# Minibinder mutants against a Paenibacillus peptidase

The target is a peptidase from Paenibacillus.

Target sequence: MLTLSDLGGSYDAIYSLGHNCLPGVQMTRSGLRLYSGPIDWMGSPHLSGVSRALQERFAHFMELENMSIVGIDPNAGCYLVKDQAYGIVSNHDFPAIHPDTPYALLPYPEFRAKMKRRTERMLHKIGTAERMLFIRTEGSYPELYELQQVLSKMVRGKFNILYVQHGPAAGIEELGWRIPHVCALHIPQVADLFHDNDVYWRQILSGISHR

Starting binder: MNPEEKVEIRQLRQFAEYLKESSKKDKKIKKILKELKKVLREKLKEVKEHPEGFSEEFKKEIEKLL

Backbone model:
Amino acid sequence: MLTLSDLGGSYDAIYSLGHNCLPGVQMTRSGLRLYSGPIDWMGSPHLSGVSRALQERFAHFMELENMSIVGIDPNAGCYLVKDQAYGIVSNHDFPAIHPDTPYALLPYPEFRAKMKRRTERMLHKIGTAERMLFIRTEGSYPELYELQQVLSKMVRGKFNILYVQHGPAAGIEELGWRIPHVCALHIPQVADLFHDNDVYWRQILSGISHR
Amino acid sequence: MNPEEKVEIRQLRQFAEYLKESSKKDKKIKKILKELKKVLREKLKEVKEHPEGFSEEFKKEIEKLL
């Protein structure tokens, strides 16, 4: 079990593990996002899928035959494209300008190259960094325990997981989850997920730097 | 070609090449390539019916992919 103060100091790599764009956005606002990770701009509602992707070194991630259009994100102007292998959804990569598949997926080769670069970079840092931080919003105790077990087998150096969930909290509250490598926090459920908790995210991330 | 046609043709060439190479190993990709060619035939028909809306170079690039 880690407290918020235990997260402090500098890290060689910091990555979002979902559940949506929120951790990446807050990393950017705190000057901690020096590069994008493979799922920074995606939805990942099922943490077990992210854990399996890590365990398999993203071997099946966004393979064309496993991708399907499941809707449109009107704010992004992009299709929602689901990867059936891991249950991860792109919502910023495929402009909703061509109605017919497969033509709607014309950017796929460029998208695949981008995902390959980001995945390879993260896996390289997993094998080389002295101290890593992973940031995840939403999940469950069993899912965080599984994530910690997977990362413990993969990460060469030291690592911490910052887990943040939303609910009827008055501010930043520690959940008391007794999971190795995990600092589990509870912050308020808010109307604007990406802005209304900025003061709390700034506090949570204030002792953290990227070296 | 205009900038929009240039982007579309670049992406289309890349996608068609990816599908052709990948279809050697995967029947599902081969099906996707067939579906793309059906859409391209419909696109070419539109271009021929409305030639004022498309460059001749755009038409020729689509024909090369069929």

Every structure and outcome here is a prediction, with no binding measurement behind it.

## Helix 2 beside target Leu64 and Pro102

The first mutant makes I29H and L36F in the starting binder, which serves as the reference until a mutant improves on it. Both positions are on binder helix 2, where Ile29 rests against target Leu64 and Leu36 against target Pro102. The pair is expected to hurt badly. His29 still meets Leu64 and adds a hydrogen bond to target Glu65, while Phe36 stays on Pro102. A polar ring may be a poor partner for leucine, but this mutant cannot separate the two mutations.

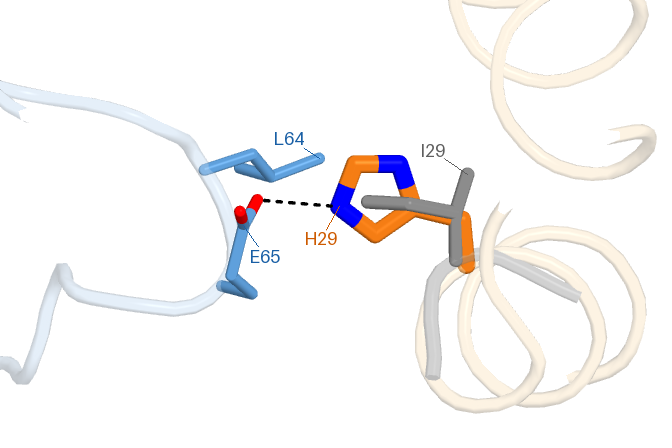
Close-up of I29H, with the old side chain in gray, the new one in orange, and target Leu64 and Glu65 in blue. In every panel, a dashed line is a polar contact in that particular model; some don't hold up in repeat predictions, and the text doesn't count them.

L36F alone replaces the leucine on target Pro102 with a larger, aromatic residue. It is expected to hurt, though less than the pair, which suggests that His29 has a cost of its own. The ring keeps the proline contact without finding another partner, and binder Gln11 loses touch with target Pro107. The added bulk may shift how this binder sits.

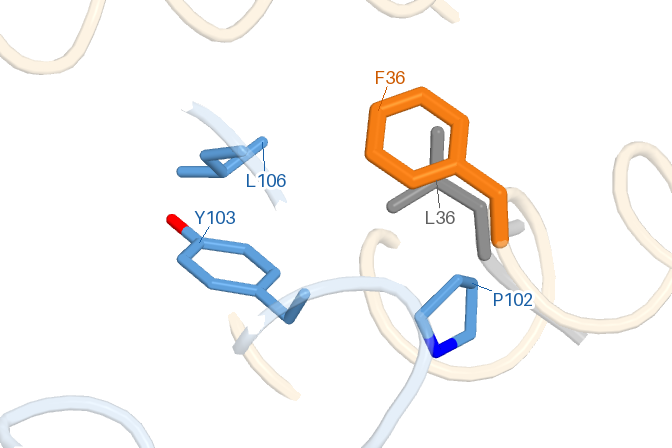
L36F with target Pro102, Tyr103 and Leu106.

## The aromatic residues of helix 1

F15I and E35N change one position on each helix. Binder Phe15, on helix 1, lies among target Leu64, Pro102, Leu106, Tyr108 and Pro109, while binder Glu35 leans on Pro102. Together the mutations are expected to hurt severely. The mutant cannot be placed reliably on the target, so there are no new contacts to read, and either change could be responsible.

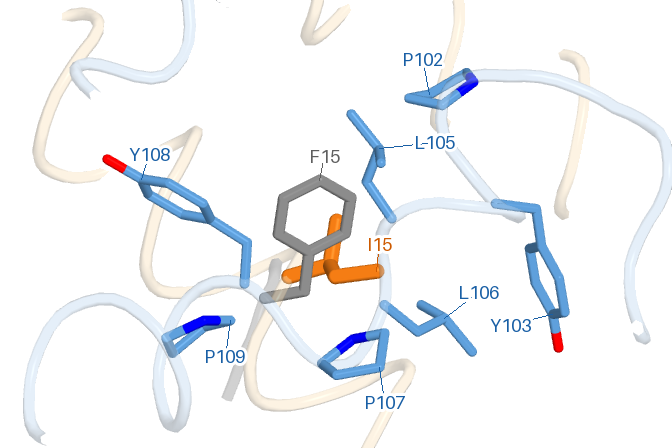
F15I laid onto the reference pose, with target residues including Pro102, Leu106, Tyr108 and Pro109.

The next mutant combines E8L and Y18S on helix 1. Binder Glu8 lies against target Tyr103 and hydrogen-bonds to it, and binder Tyr18 contacts target Leu64, Tyr108 and Arg112. This combination is also expected to hurt greatly, and no dependable complex emerges. Leucine cannot make the glutamate's hydrogen bond, and serine covers much less surface than tyrosine, so both losses may contribute.

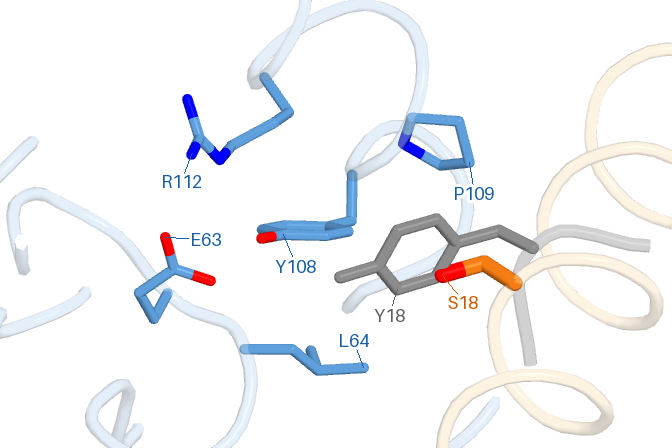
Y18S near target Leu64, Tyr108 and Arg112.

F15I by itself removes the ring from the target's patch of leucines, prolines and Tyr108, leaving binder Glu35 intact. The single mutation is expected to hurt badly. Its position on the target is uncertain, and it is enough to account for the result with E35N. Isoleucine is hydrophobic too, so the patch probably needs the reach and flat face of the ring.

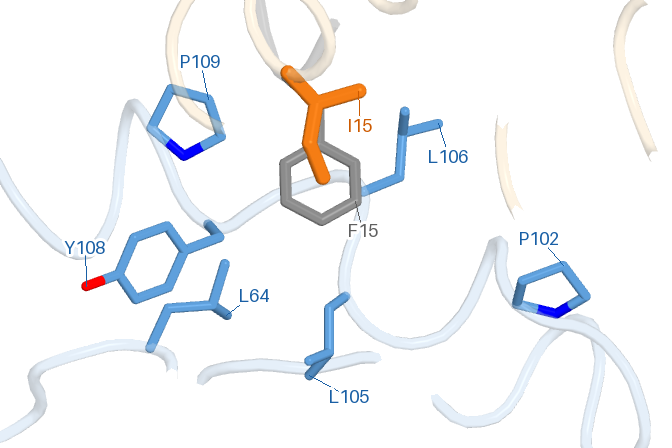
F15I among target Leu64, Pro102, Leu106, Tyr108 and Pro109.

## The edge at target Glu65

K28R exchanges one positive residue for another near the beginning of helix 2, where binder Lys28 lies against target Glu65. It is expected to make little difference. Arg28 keeps that contact and forms a salt bridge with the glutamate. Water may compete well enough here that the ion pair adds little. The starting binder remains the reference.

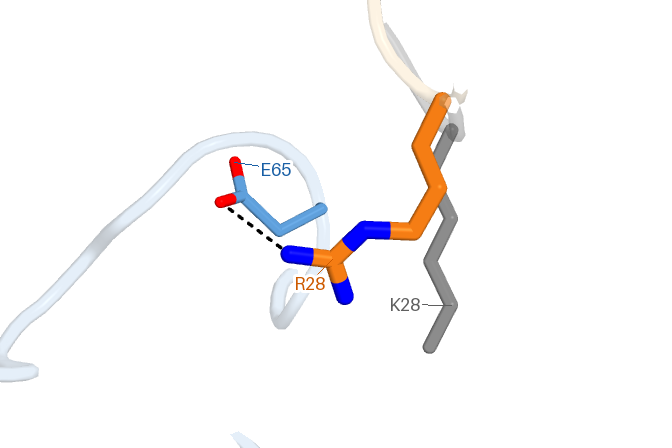
K28R beside target Glu65.

## Helix 1 around target Tyr103 and Leu106

I9L alters a helix 1 residue that has no consistent contact with the target. The mutation is expected to help, and this mutant becomes the reference. Leu9 also makes no lasting contact, but binder Lys43 now reaches target Tyr103. The contacts at position 9 do not explain the gain. Leucine generally suits a helix better than isoleucine, whose side chain branches next to the backbone, so it may steady the binder's fold.

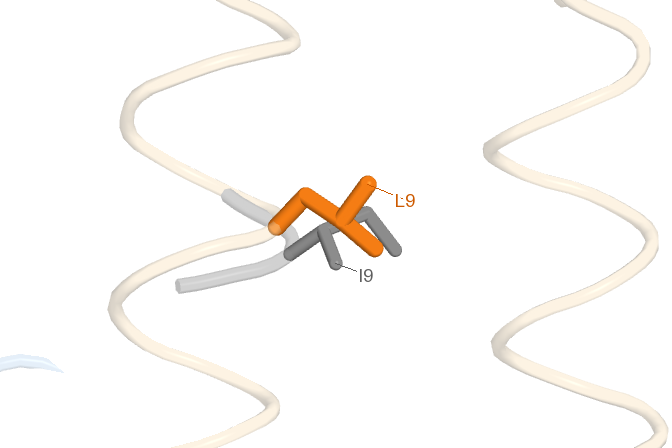
I9L, with no target residue near enough to be drawn.

E8W and L12I are made together on the Leu9 reference. There, binder Glu8 touches target His98 and Tyr103 and hydrogen-bonds to the tyrosine, while binder Leu12 meets target Leu106. The two are expected to hurt a great deal, leaving no trustworthy placement. Tryptophan puts a bulky ring where a hydrogen-bond acceptor was, and isoleucine changes the shape presented to Leu106, but their shares of the damage are unknown.

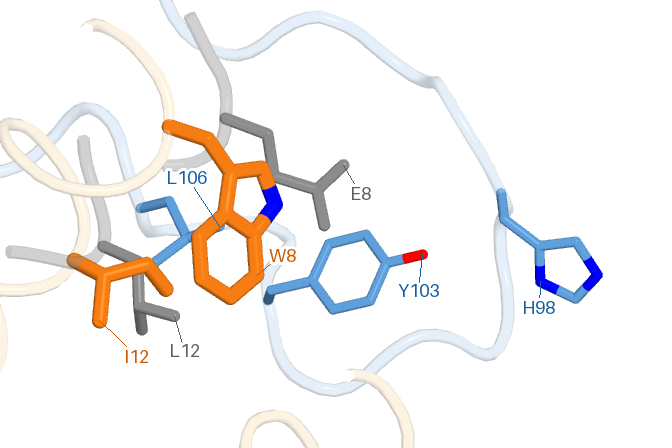
E8W and L12I with target His98, Tyr103 and Leu106.

Another helix 1 pair is Q11E with Y18M. Binder Gln11 lies across target Leu106 and Pro107, and in this reference binder Tyr18 rests on target Tyr108 and Arg112. These mutations are expected to hurt heavily, and the bound arrangement is unresolved. A charge beside nonpolar residues could be costly, as could losing the aromatic ring. Both mutants that replace Tyr18 carry another mutation, so its importance is only suggested.

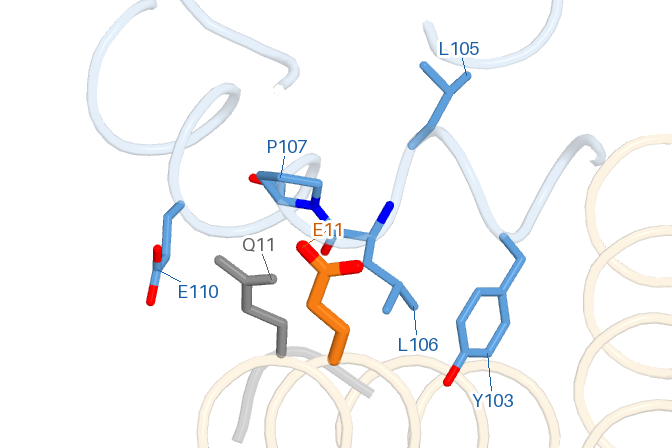
Q11E laid onto the reference pose, near target Leu106, Pro107 and Glu110.

L12W puts the largest aromatic side chain in place of the binder leucine that touches target Leu106. On its own it is expected to hurt severely. No credible complex is available to show why, but the space between helix 1 and the target is plausibly too tight for tryptophan.

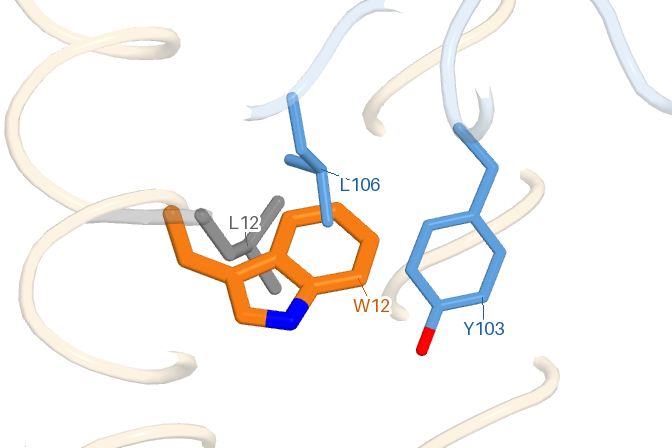
L12W facing target Tyr103 and Leu106.

## Helix 2 along the target backbone

V39Q introduces a longer, polar side chain on helix 2, where binder Val39 sits against target Tyr103. This change is expected to help, and it joins I9L in the reference. Gln39 hydrogen-bonds to the backbone of target Asp100, Thr101 and Tyr103, and also lies against Pro102 and Tyr103. Here a target loop runs into a helix, an arrangement that often leaves backbone groups without partners. The glutamine amide can both donate and accept hydrogen bonds, so it probably satisfies groups that valine cannot.

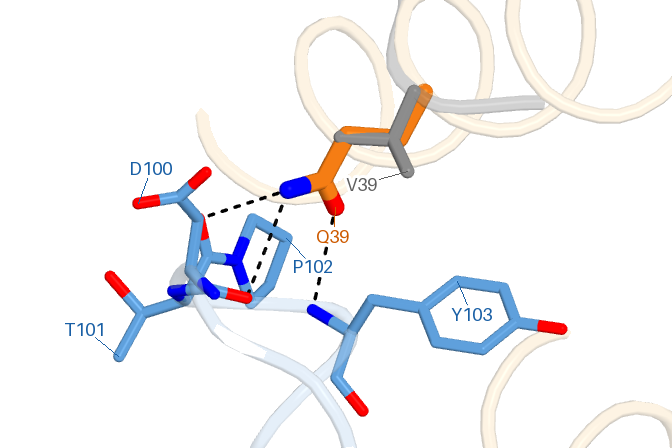
V39Q with target Asp100, Thr101, Pro102 and Tyr103.

## Near target Leu64 and Glu65

L19T places a smaller, more polar residue on helix 1, where binder Leu19 only grazes target Leu64. The mutation is expected to hurt greatly, and the binder has no well-defined position on the target. So faint a contact does not explain the loss. Leu19 may support the binder's own core, and threonine is also less suited to a helix.

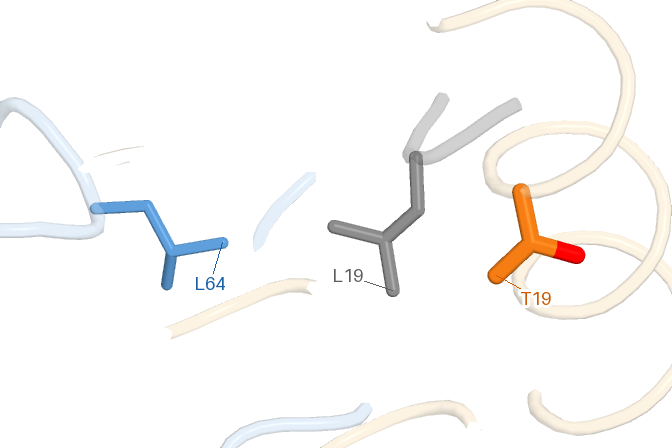
L19T laid onto the reference pose, beside target Leu64.

The next mutant pairs D26N with L36F. Binder Asp26, in the loop between helices 1 and 2, holds its negative charge close to that of target Glu65, and binder Leu36 now touches target Pro102 and Tyr103. The pair is expected to help, and both mutations pass into the reference. Asn26 hydrogen-bonds to Glu65, and Phe36 keeps the leucine's partners while reaching target Leu106, although binder Glu8 no longer lies against Tyr103.

Relief of charge repulsion is a plausible reason, especially as L36F alone is expected to hurt the starting binder. However, D26N is not tested alone, and the phenylalanine may fit differently with Leu9 and Gln39 present, so the credit belongs to the pair.

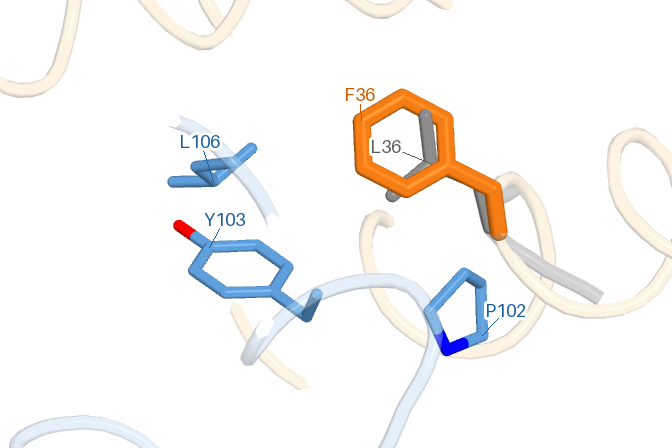
L36F in the double mutant, with target Pro102, Tyr103 and Leu106.

## Both helices at target Tyr103

Q39W replaces the binder glutamine that bonds to the backbone of target Asp100, Thr101 and Tyr103 and rests on Pro102 and Tyr103. It is expected to hurt badly. Trp39 retains only the packing against Tyr103. Elsewhere, binder Gln11, Ile32 and Glu35 lose their respective contacts with target Pro107, Glu65 and Pro102. The large ring probably disturbs the wider fit as well as giving up the backbone hydrogen bonds.

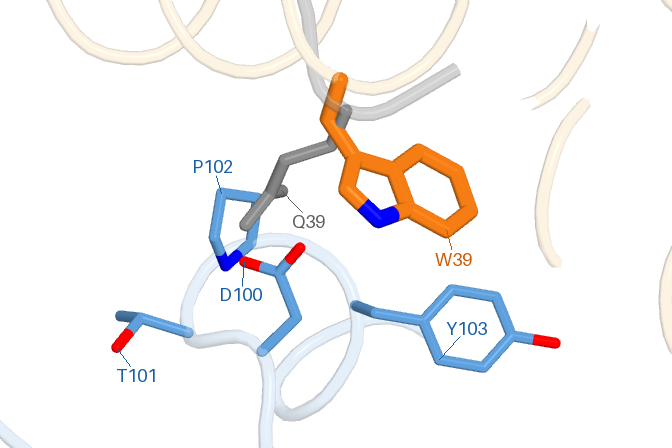
Q39W beside target Asp100, Thr101, Pro102 and Tyr103.

One turn farther along helix 2, K43Y changes a lysine that only brushes target Tyr103 in the reference. The substitution is expected to hurt a great deal. Tyr43 does settle against the target tyrosine, but binder Gln11 parts from target Pro107. These contacts hardly explain so large an effect, though a rigid ring here might tilt the binder.

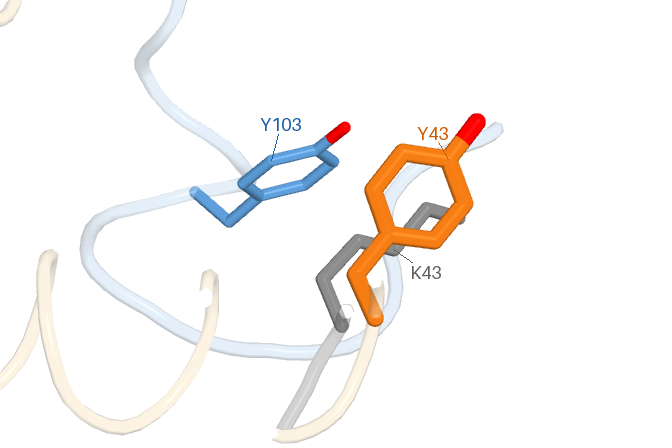
K43Y next to target Tyr103.

L12V shortens the helix 1 leucine, which in this reference contacts target Tyr103 and Leu106. The expected effect is neutral, and the reference keeps Leu12. Val12 holds both contacts, and binder Glu8 again lies against Tyr103. Taken with L12W, this suggests that the position accepts a smaller aliphatic residue much more readily than a bulky ring.

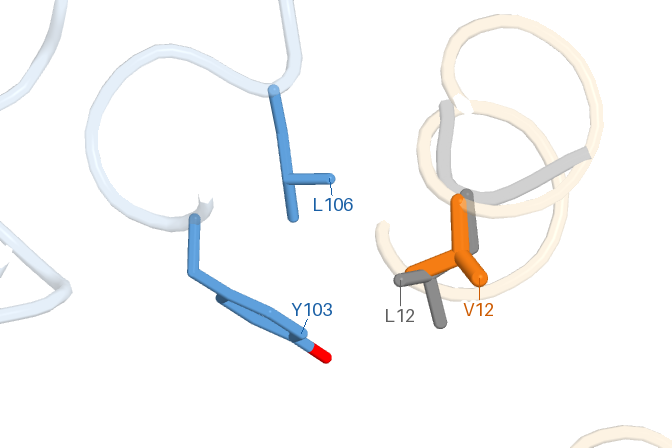
L12V with target Tyr103 and Leu106.

## The whole interface

The best design overall carries I9L, D26N, L36F and V39Q. Together these mutations are expected to help greatly relative to the starting binder, and the interface is predicted with confidence.

Final binder: MNPEEKVELRQLRQFAEYLKESSKKNKKIKKILKEFKKQLREKLKEVKEHPEGFSEEFKKEIEKLL

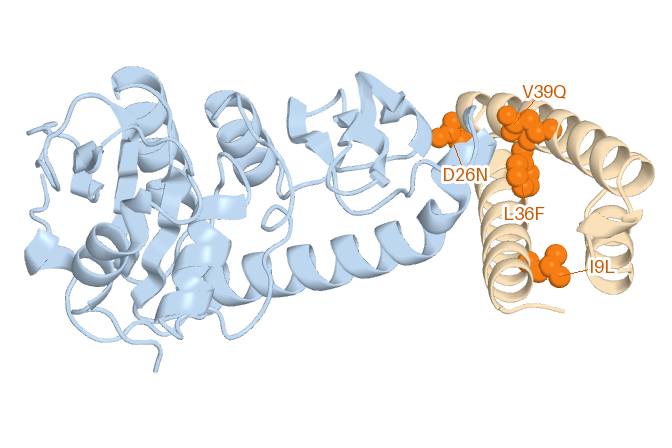
The whole final complex, with the target in pale blue, the binder in pale orange, and side chains that differ from the start as orange spheres.

The predictions favor a binder that covers the target's nonpolar surface around Leu64, Pro102, Leu106, Tyr108 and Pro109. Phenylalanine at binder position 15 is the clearest requirement there. Around it they favor a modest aliphatic residue at position 12 and, on the weaker evidence of double mutants, keeping binder Glu8, Gln11, Tyr18 and Ile29. Leucine is preferred at binder positions 9 and 19, possibly for the sake of the fold.

At the polar edges, the predictions favor glutamine at binder position 39 to pair with the target backbone, and a neutral Asn26 facing target Glu65 in combination with binder Phe36. They disfavor tryptophan at binder positions 12 and 39, tyrosine at 43, isoleucine at 15 and threonine at 19.